Designing a minibinder against RNA polymerase sigma-70 factor

How does a small helical protein cover a surface where oily patches alternate with charges and exposed backbone? That is the problem posed by this site on RNA polymerase sigma-70 factor from Sphingobacteriaceae. Its aromatic rings invite burial, while any polar group cut off from water needs a new partner.

Target sequence: MGDYSTYTDQELLVLIKAEDYSAFNEIYHRHADALYGSAYNILRDRDSCRDVIQDIFIWLWQNRLHLNISNCRAYLLTAVKFKTANYIRDNKIGKGFFMELSTVELSSDDEENAIEVRQLSDFIKSLADQLPGRYGEIFRLSRYQQLSNKEIALQMGISEKTVENQMTIALKKIKEKLGPGSALMFFFL

Starting binder: MLTEEEKDEVDDVLFDGMMKILAKAQKELQEEKPLDKVEDEEEVQLLLFKRIFKSYGKEIKEADKLMESGKSAEEKIKGYKEIFKKV

Predicted complex (target, then binder):
């Protein structure tokens, strides 16, 4: 494999347009762990996450000639959100997530409640840190320690169903504090 | 109603359209603010998301309605291609 480790993503994308498979492998290896983490936060299933990542990179290769992107990692991370949107809707994990996305256009037209990304991210973390009780502990273990529902259940001596229910309560509490115009915050959960 | 093969084909067409919208939104945003200078990846994703809805919100909403519909795979594929043909 060529020594592409020092190339920028933009340089690699140019090489990929010339059918350089080694450059394609470098883009994959550079970003795959971040994409997996993002997909796993939603899907909680290794095989499903691998399939999502494979589909995204297959698409990238197939469309390499027309692809003009300036921030490859952000582009790929957003692609994970698009690829998992059906799962979010169908499996009730963050059941309100996709519906909240569909309302964002109305908020954007009014532009009344725009919140800077850093300010929103910091606020959500503050809310999460202050969540009380079992549901607060479970939320923090899930989102900031990246434990699966099975791992949390084992660590706390409770059922996976209880973990799932407590996560739902935590998300509801955070949503209540943020209000209905904060649909965009679900990208950070 | 939809087979797994039909569902995969429909999802592929939708994904392709969404990825093209994303590329255009990123280009528009880059022309206003160099994204490579933004350190926070979540900030970049939020900015991209806002641009997508500002510039292509109609297409996103139409695609969402079609996704939730009970239409056949053929109808969904045709609808997505129509929605995204100008992107």
């Amino acid at each position: 494999m060529g020594d592409y480790s020092t190339y920028t993503d933009q340089e690699l994308l140019v090489l990929i347009k010339a059918e350089d498979y080694s450059a394609f492998n470098e883009i994959y290896h550079r970003h795959a762990d971040a994409l997996y983490g993002s997909a796993y936060n939603i899907l909680r299933d290794r095989d499903s996450c691998r399939d999502v990542i494979q589909d995204i990179f297959i698409w990238l290769w197939q469309n390499r000639l027309h692809l003009n992107i300036s921030n490859c990692r952000a582009y790929l991370l957003t692609a994970v959100k698009f690829k998992t949107a059906n799962y979010i809707r169908d499996n009730k994990i963050g059941k309100g997530f996709f519906m909240e996305l569909s309302t964002v256009e109305l908020s954007s037209d009014d532009e009344e409640n725009a919140i800077e990304v850093r300010q929103l991210s910091d606020f959500i973390k503050s809310l999460a840190d202050q969540l009380p009780g079992r549901y607060g502990e479970i939320f923090r273990l899930s989102r900031y320690q990246q434990l699966s529902n099975k791992e949390i259940a084992l660590q706390m001596g409770i059922s996976e169903k209880t973990v799932e229910n407590q996560m739902t309560i935590a998300l509801k509490k955070i949503k209540e504090k943020l209000g209905p115009g904060s649909a965009l915050m679900f990208f950070f959960l | 109603m939809l087979t797994e093969e039909e569902k995969d084909e429909v999802d592929d067409v939708l994904f392709d359209g969404m990825m093209k919208i994303l590329a255009k939104a990123q280009k528009e945003l880059q022309e206003e603010k160099p994204l490579d200078k933004v350190e926070d990846e979540e900030e970049v994703q939020l900015l991209l998301f806002k641009r997508i809805f500002k510039s292509y919100g109609k297409e996103i909403k139409e695609a969402d309605k079609l996704m939730e519909s009970g239409k056949s795979a053929e109808e969904k594929i045709k609808g997505y291609k129509e929605i995204f043909k100008k992107v």

Nothing here has been tested at the bench: the structures and all effects on binding are computed.

The binder meets the target mainly through its first two helices. Each round makes one or two mutations in the template, meaning the best design so far, and is judged against it.

1. Problem: What does Leu48Gln do in the binder's second helix? Solution: It is expected to help, and the variant becomes the template. Leucine only rests against target Ala74. Glutamine keeps that contact and adds hydrogen bonds to the target's Ala74 backbone and Thr78, suggesting that an amide satisfies polar groups that a hydrocarbon cannot.

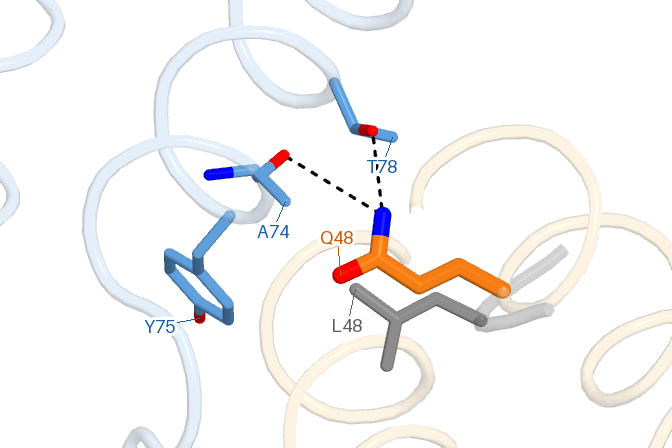
Leu48Gln beside target Ala74, Tyr75 and Thr78, with the old side chain gray, the new one orange and target residues blue. Each close-up shows one of several predicted models, with close polar atoms joined by dashes; the text counts only contacts that most of the models share.

2. Problem: How does the second helix take Leu46Ile + Leu47Phe? Solution: The pair is predicted to bind far worse. In the template, binder Leu46 touches target Val117, Leu184 and Phe187, and binder Leu47 touches target Asn113. The variant cannot be placed reliably. Altered branching or added bulk may spoil the fit, but neither mutation can be singled out.

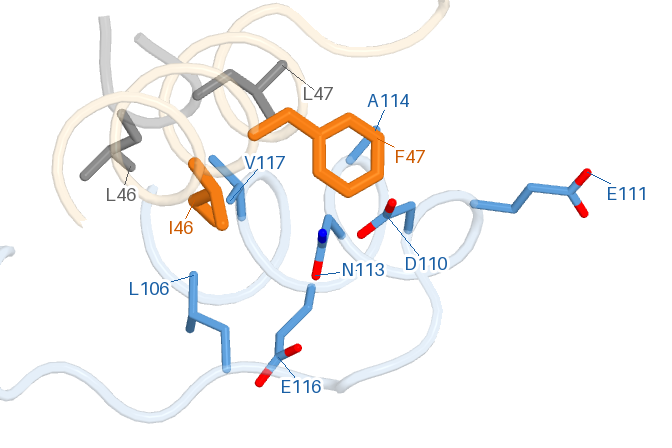
Leu46Ile + Leu47Phe overlaid on the template's pose, near target Asn113, Ala114 and Val117.

3. Problem: What follows from Phe15Met + Asp16Val in the first helix? Solution: The modelled interface deteriorates sharply. Binder Phe15 normally nestles among target Trp59, Ala79, Phe82 and Lys83, while binder Asp16 hydrogen-bonds to that same tryptophan. Losing the ring and the carboxylate together may explain why no dependable complex emerges.

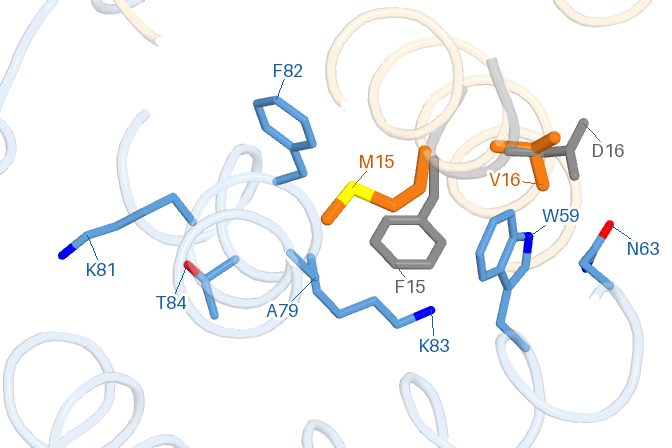
Phe15Met + Asp16Val overlaid on the template's pose, near target Trp59, Phe82 and Lys83.

4. Problem: What about Glu42Trp, near the start of the second helix? Solution: It badly underperforms in silico. The glutamate hydrogen-bonds to target Ser121 and touches target Phe187. With tryptophan, the binder's position becomes uncertain, so there are no new contacts to show why this template takes the large ring poorly.

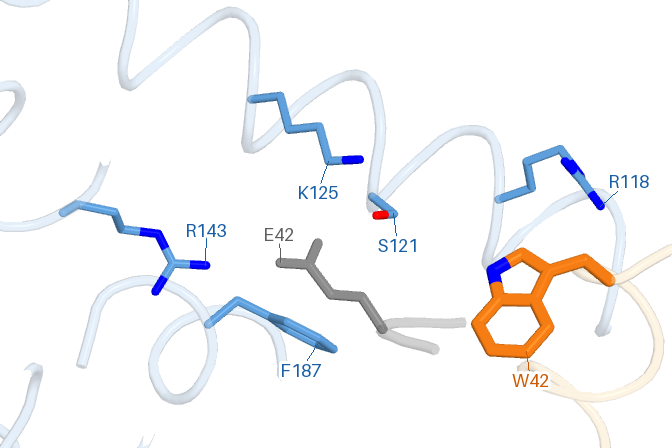
Glu42Trp overlaid on the template's pose, near target Ser121, Arg143 and Phe187.

5. Problem: How does Gln26Leu fare in the first helix? Solution: It is expected to hurt greatly. Glutamine hydrogen-bonds to the backbone of target loop residues Ser70 and Asn71, and lies against target Asn71 and Tyr75. Leucine's side chain cannot make those bonds, a plausible reason why the variant finds no convincing placement.

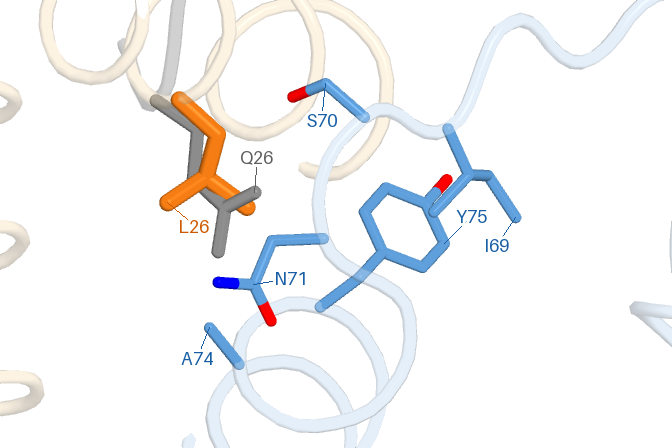
Gln26Leu with target Ser70, Asn71 and Tyr75.

6. Problem: What happens with Ala23Gln, one turn earlier? Solution: The variant is predicted to bind worse. Alanine sits against target Tyr75, whereas glutamine reaches target Leu67 and Asn68, bonding to the latter's backbone. Elsewhere, hydrogen bonds to target Asn71 and Ser121 disappear, so the new bond may come at the expense of the overall fit.

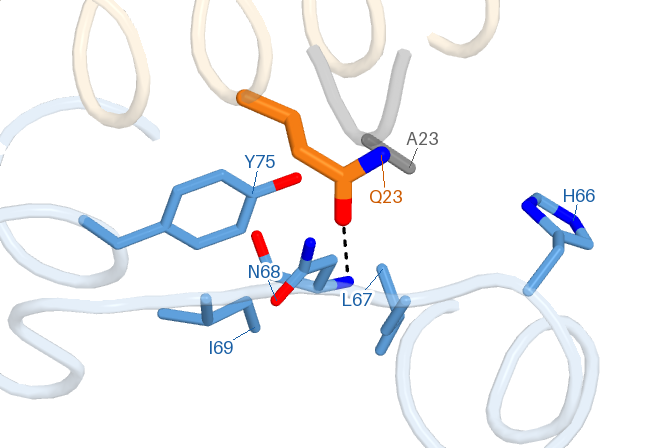
Ala23Gln with target Leu67, Asn68 and Tyr75.

7. Problem: What does the charge reversal Glu43Arg do in the second helix? Solution: Predicted binding is much worse. The glutamate lies against target Ala114, and the arginine variant has no trustworthy pose. A longer, positive side chain may sit poorly near target Arg118, although the original contact alone does not explain the loss.

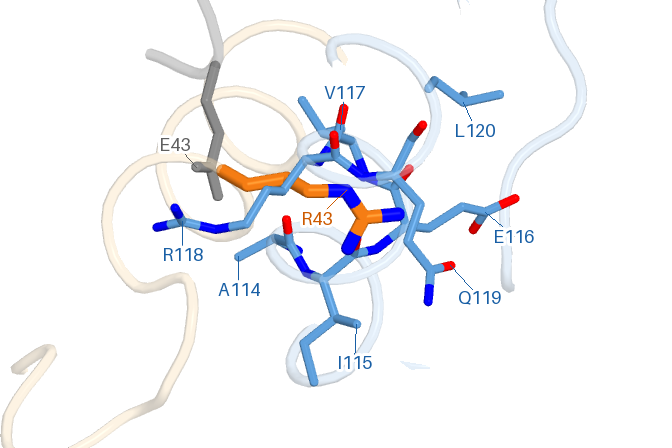
Glu43Arg overlaid on the template's pose, near target Ala114, Val117 and Arg118.

8. Problem: How does the first helix respond to Gln26Pro? Solution: The modelled interface deteriorates severely. Proline makes no lasting target contact, giving up glutamine's bonds to the target's Ser70 and Asn71, and binder Leu22 loses target Phe82. Proline can distort helices, but the similar result with leucine points to the missing amide as a shared cause.

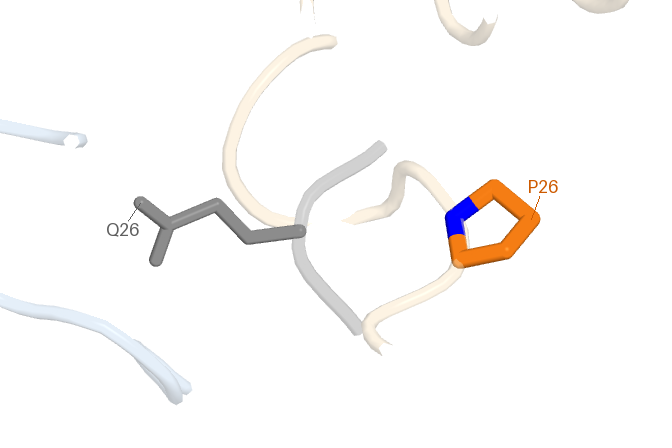
Gln26Pro, with the old binder overlaid on the new pose and no target residue close enough to draw.

9. Problem: What comes of Phe49Leu in the second helix? Solution: It underperforms in silico by a wide margin. The phenylalanine spans target Thr78, Phe82, Leu101 and Phe186, while the leucine variant cannot be positioned with confidence. Leucine is still hydrophobic, so the ring's reach and flat face probably matter.

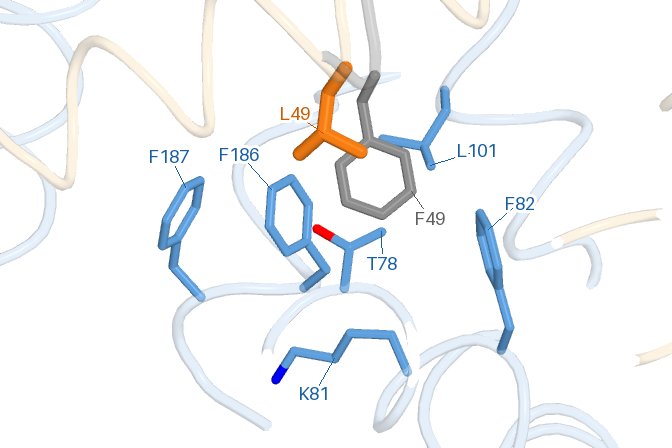
Phe49Leu overlaid on the template's pose, near target Thr78, Phe82, Leu101 and Phe186.

10. Problem: And Phe53Tyr, a turn further along? Solution: Predicted binding is about the same, and the template stays. Phenylalanine touches target Phe98, Leu101 and Ser102; tyrosine retains only Leu101. Elsewhere, binder Lys50 gains target Val117 while binder Asp12 loses its salt bridge to target Lys83. The exact packing at position 53 seems negotiable.

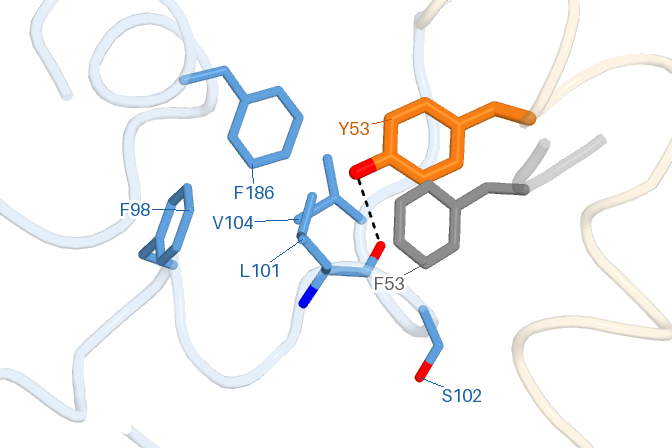
Phe53Tyr with target Phe98, Leu101 and Ser102.

11. Problem: What is the effect of Glu43Tyr in the second helix? Solution: It is expected to hurt substantially. Glutamate's contact with target Ala114 gives way to an unresolved binding mode. Tyrosine and arginine both add bulk and remove a negative charge, and either feature could underlie their shared outcome.

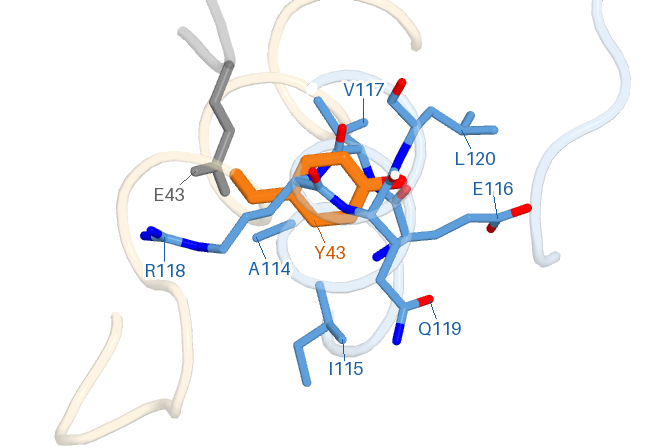
Glu43Tyr overlaid on the template's pose, near target Ala114, Val117 and Arg118.

12. Problem: How does Ala23Trp + Lys50Met play out, with a mutation in each interface helix? Solution: This design is predicted to bind far worse. Binder Ala23 ordinarily touches target Tyr75, while binder Lys50 touches target Leu106 and hydrogen-bonds to target Asn113. No reliable arrangement remains. Crowding at 23 and the lost bond at 50 are both possible causes.

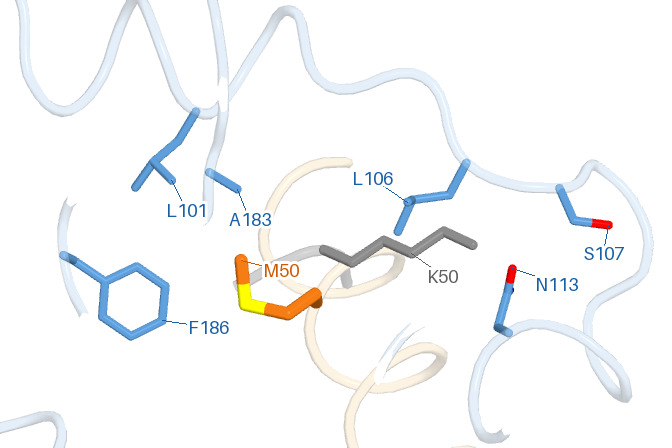
Lys50Met overlaid on the template's pose, near target Leu106, Asn113 and Phe186.

13. Problem: What does Met19Ile change in the first helix? Solution: The variant underperforms in silico. Both residues touch target Trp59, Tyr75 and Ala79 and make a backbone hydrogen bond to that tyrosine, so their contacts do not explain the difference. Binder Ala23 does lose target Tyr75, perhaps because branched isoleucine shifts the local packing.

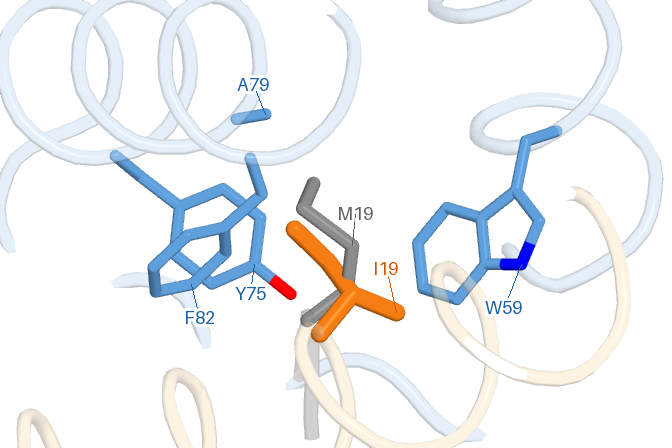
Met19Ile with target Trp59, Tyr75, Ala79 and Phe82.

14. Problem: What results from Phe15Ala in the first helix? Solution: The modelled interface deteriorates greatly. Where the ring meets target Trp59, Ala79, Phe82 and Lys83, alanine only grazes the lysine. New contacts elsewhere do not compensate. This single mutation supports the idea that the ring is an anchor.

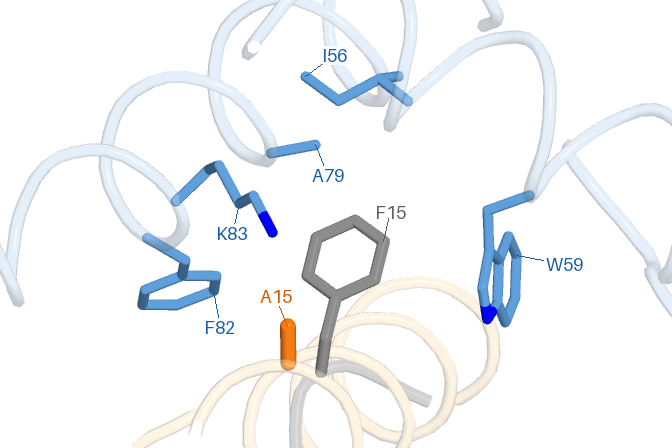
Phe15Ala with target Trp59, Ala79, Phe82 and Lys83.

15. Problem: Where does Lys54Phe, in the second helix, leave the design? Solution: It is predicted to bind much worse. The lysine has no persistent partner, and phenylalanine finds target Ser108, but hydrogen bonds to target Asn71 and Ser121 are lost elsewhere. With target Asp109 and Asp110 nearby, a positive charge may suit this spot better than an oily ring.

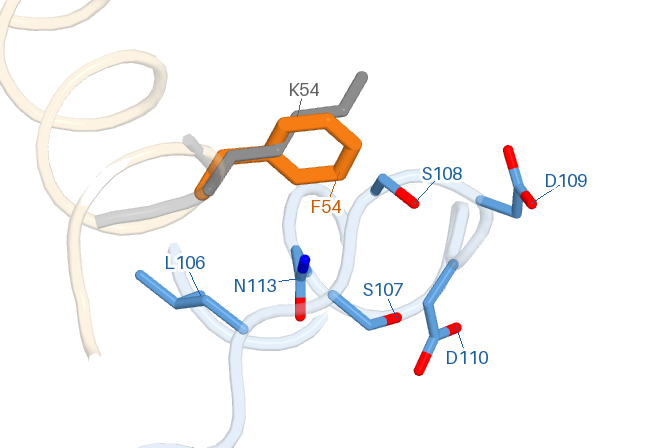
Lys54Phe, with the old binder overlaid on the new pose, near target Ser108, Asp109 and Asp110.

16. Problem: What does Glu41Asp + Leu46Tyr do in the second helix? Solution: The combination is expected to hurt badly. Binder Glu41 forms a salt bridge with target Arg73, and binder Leu46 fits against target Val117, Leu184 and Phe187. The variant has no settled placement. A shorter acid might fall short, or tyrosine might overfill its space; the effects cannot be separated.

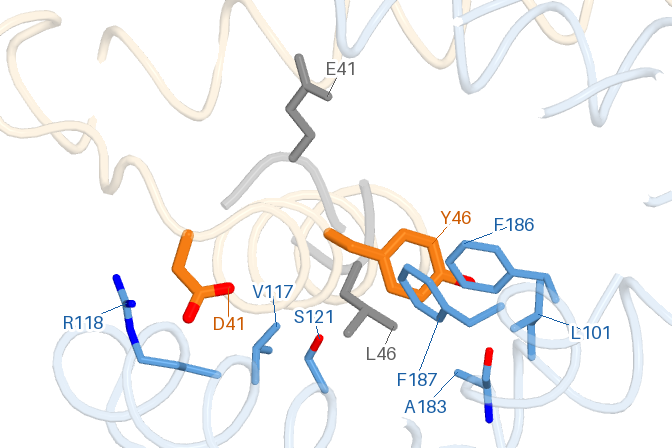
Glu41Asp + Leu46Tyr overlaid on the template's pose, near target Val117, Ser121 and Phe187.

17. Problem: How does the charge reversal Lys27Glu fare in the first helix? Solution: The modelled interface improves, and the mutation joins Leu48Gln in the template. Lysine makes no consistent contact, whereas glutamate lies against target Asn68 and hydrogen-bonds to it, plausibly securing that loop. Binder Leu35 also gains target Ser70, though binder Gln48 loses its bond to the target's Ala74 backbone.

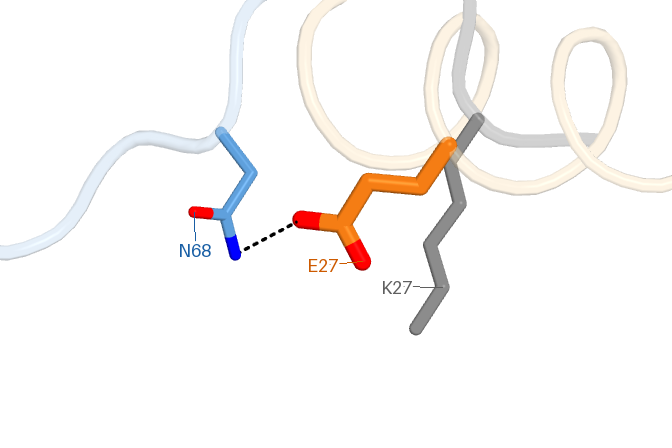
Lys27Glu with target Asn68.

18. Problem: What happens with Glu42Trp + Phe53Gln in the second helix? Solution: The pair outperforms the template in silico, and both mutations are kept. Position 42 gives up a hydrogen bond to target Ser121 and a salt bridge to target Arg143. Its tryptophan instead settles among target Ile124, Lys125, Ala128, Phe139, Arg143, Tyr144, Phe187 and Phe188, bonding to the Phe187 backbone. Position 53 trades target Leu101 and Ser102 for Leu106. Burying the ring looks favorable, yet Glu42Trp alone fares very poorly in round 4, so any benefit may depend on binder Gln53, Glu27 or both.

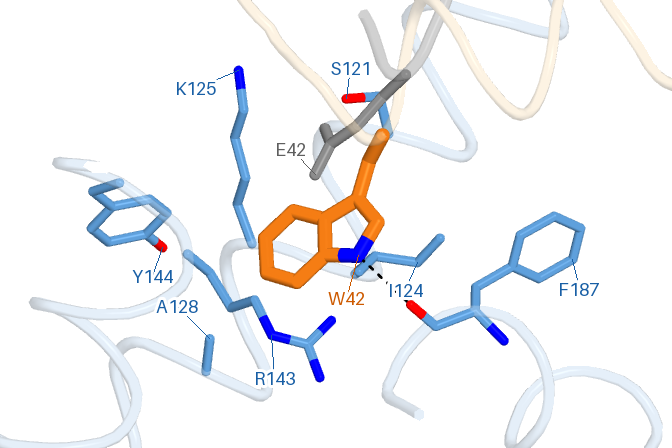
Glu42Trp with target Ile124, Lys125, Ala128, Arg143, Tyr144 and Phe187.

The best design overall carries Lys27Glu + Glu42Trp + Leu48Gln + Phe53Gln. It is predicted to bind far better than the starting binder, and its interface is modelled with confidence.

Final binder: MLTEEEKDEVDDVLFDGMMKILAKAQEELQEEKPLDKVEDEWEVQLLQFKRIQKSYGKEIKEADKLMESGKSAEEKIKGYKEIFKKV

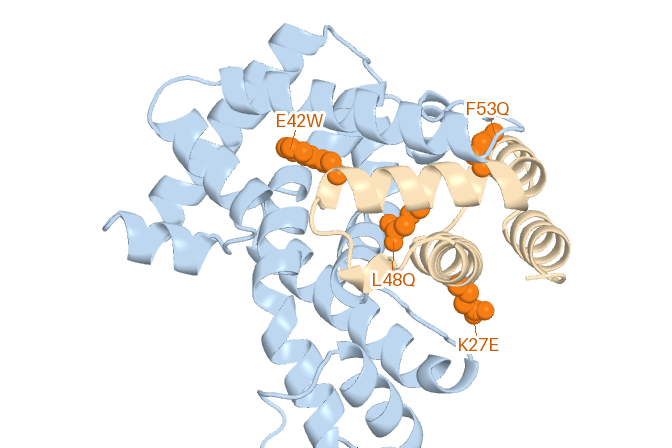
The final complex, with the target pale blue, the binder pale orange and side chains that differ from the start as orange spheres.

So what does this target want? The predictions favor a closely fitted hydrophobic center: binder Phe15 and flexible Met19 against the target's Trp59 and Phe82, with binder Leu46 and aromatic Phe49 against target Phe187. Around it they favor well-placed polar groups, with binder Gln26 bonding to the target backbone at Ser70 and Asn71, binder Glu27 to target Asn68, and binder Gln48 to target Thr78. Binder Trp42 extends the packing, but is supported only in the company of Glu27 and Gln53.

On the binder, the predictions argue against shrinking the rings at 15 and 49, removing the amide at 26, enlarging Ala23, or swapping Glu43 or Lys54 for bulky residues that lack their charge. They also favor judging the interface as a whole, since a new contact can arrive alongside losses elsewhere.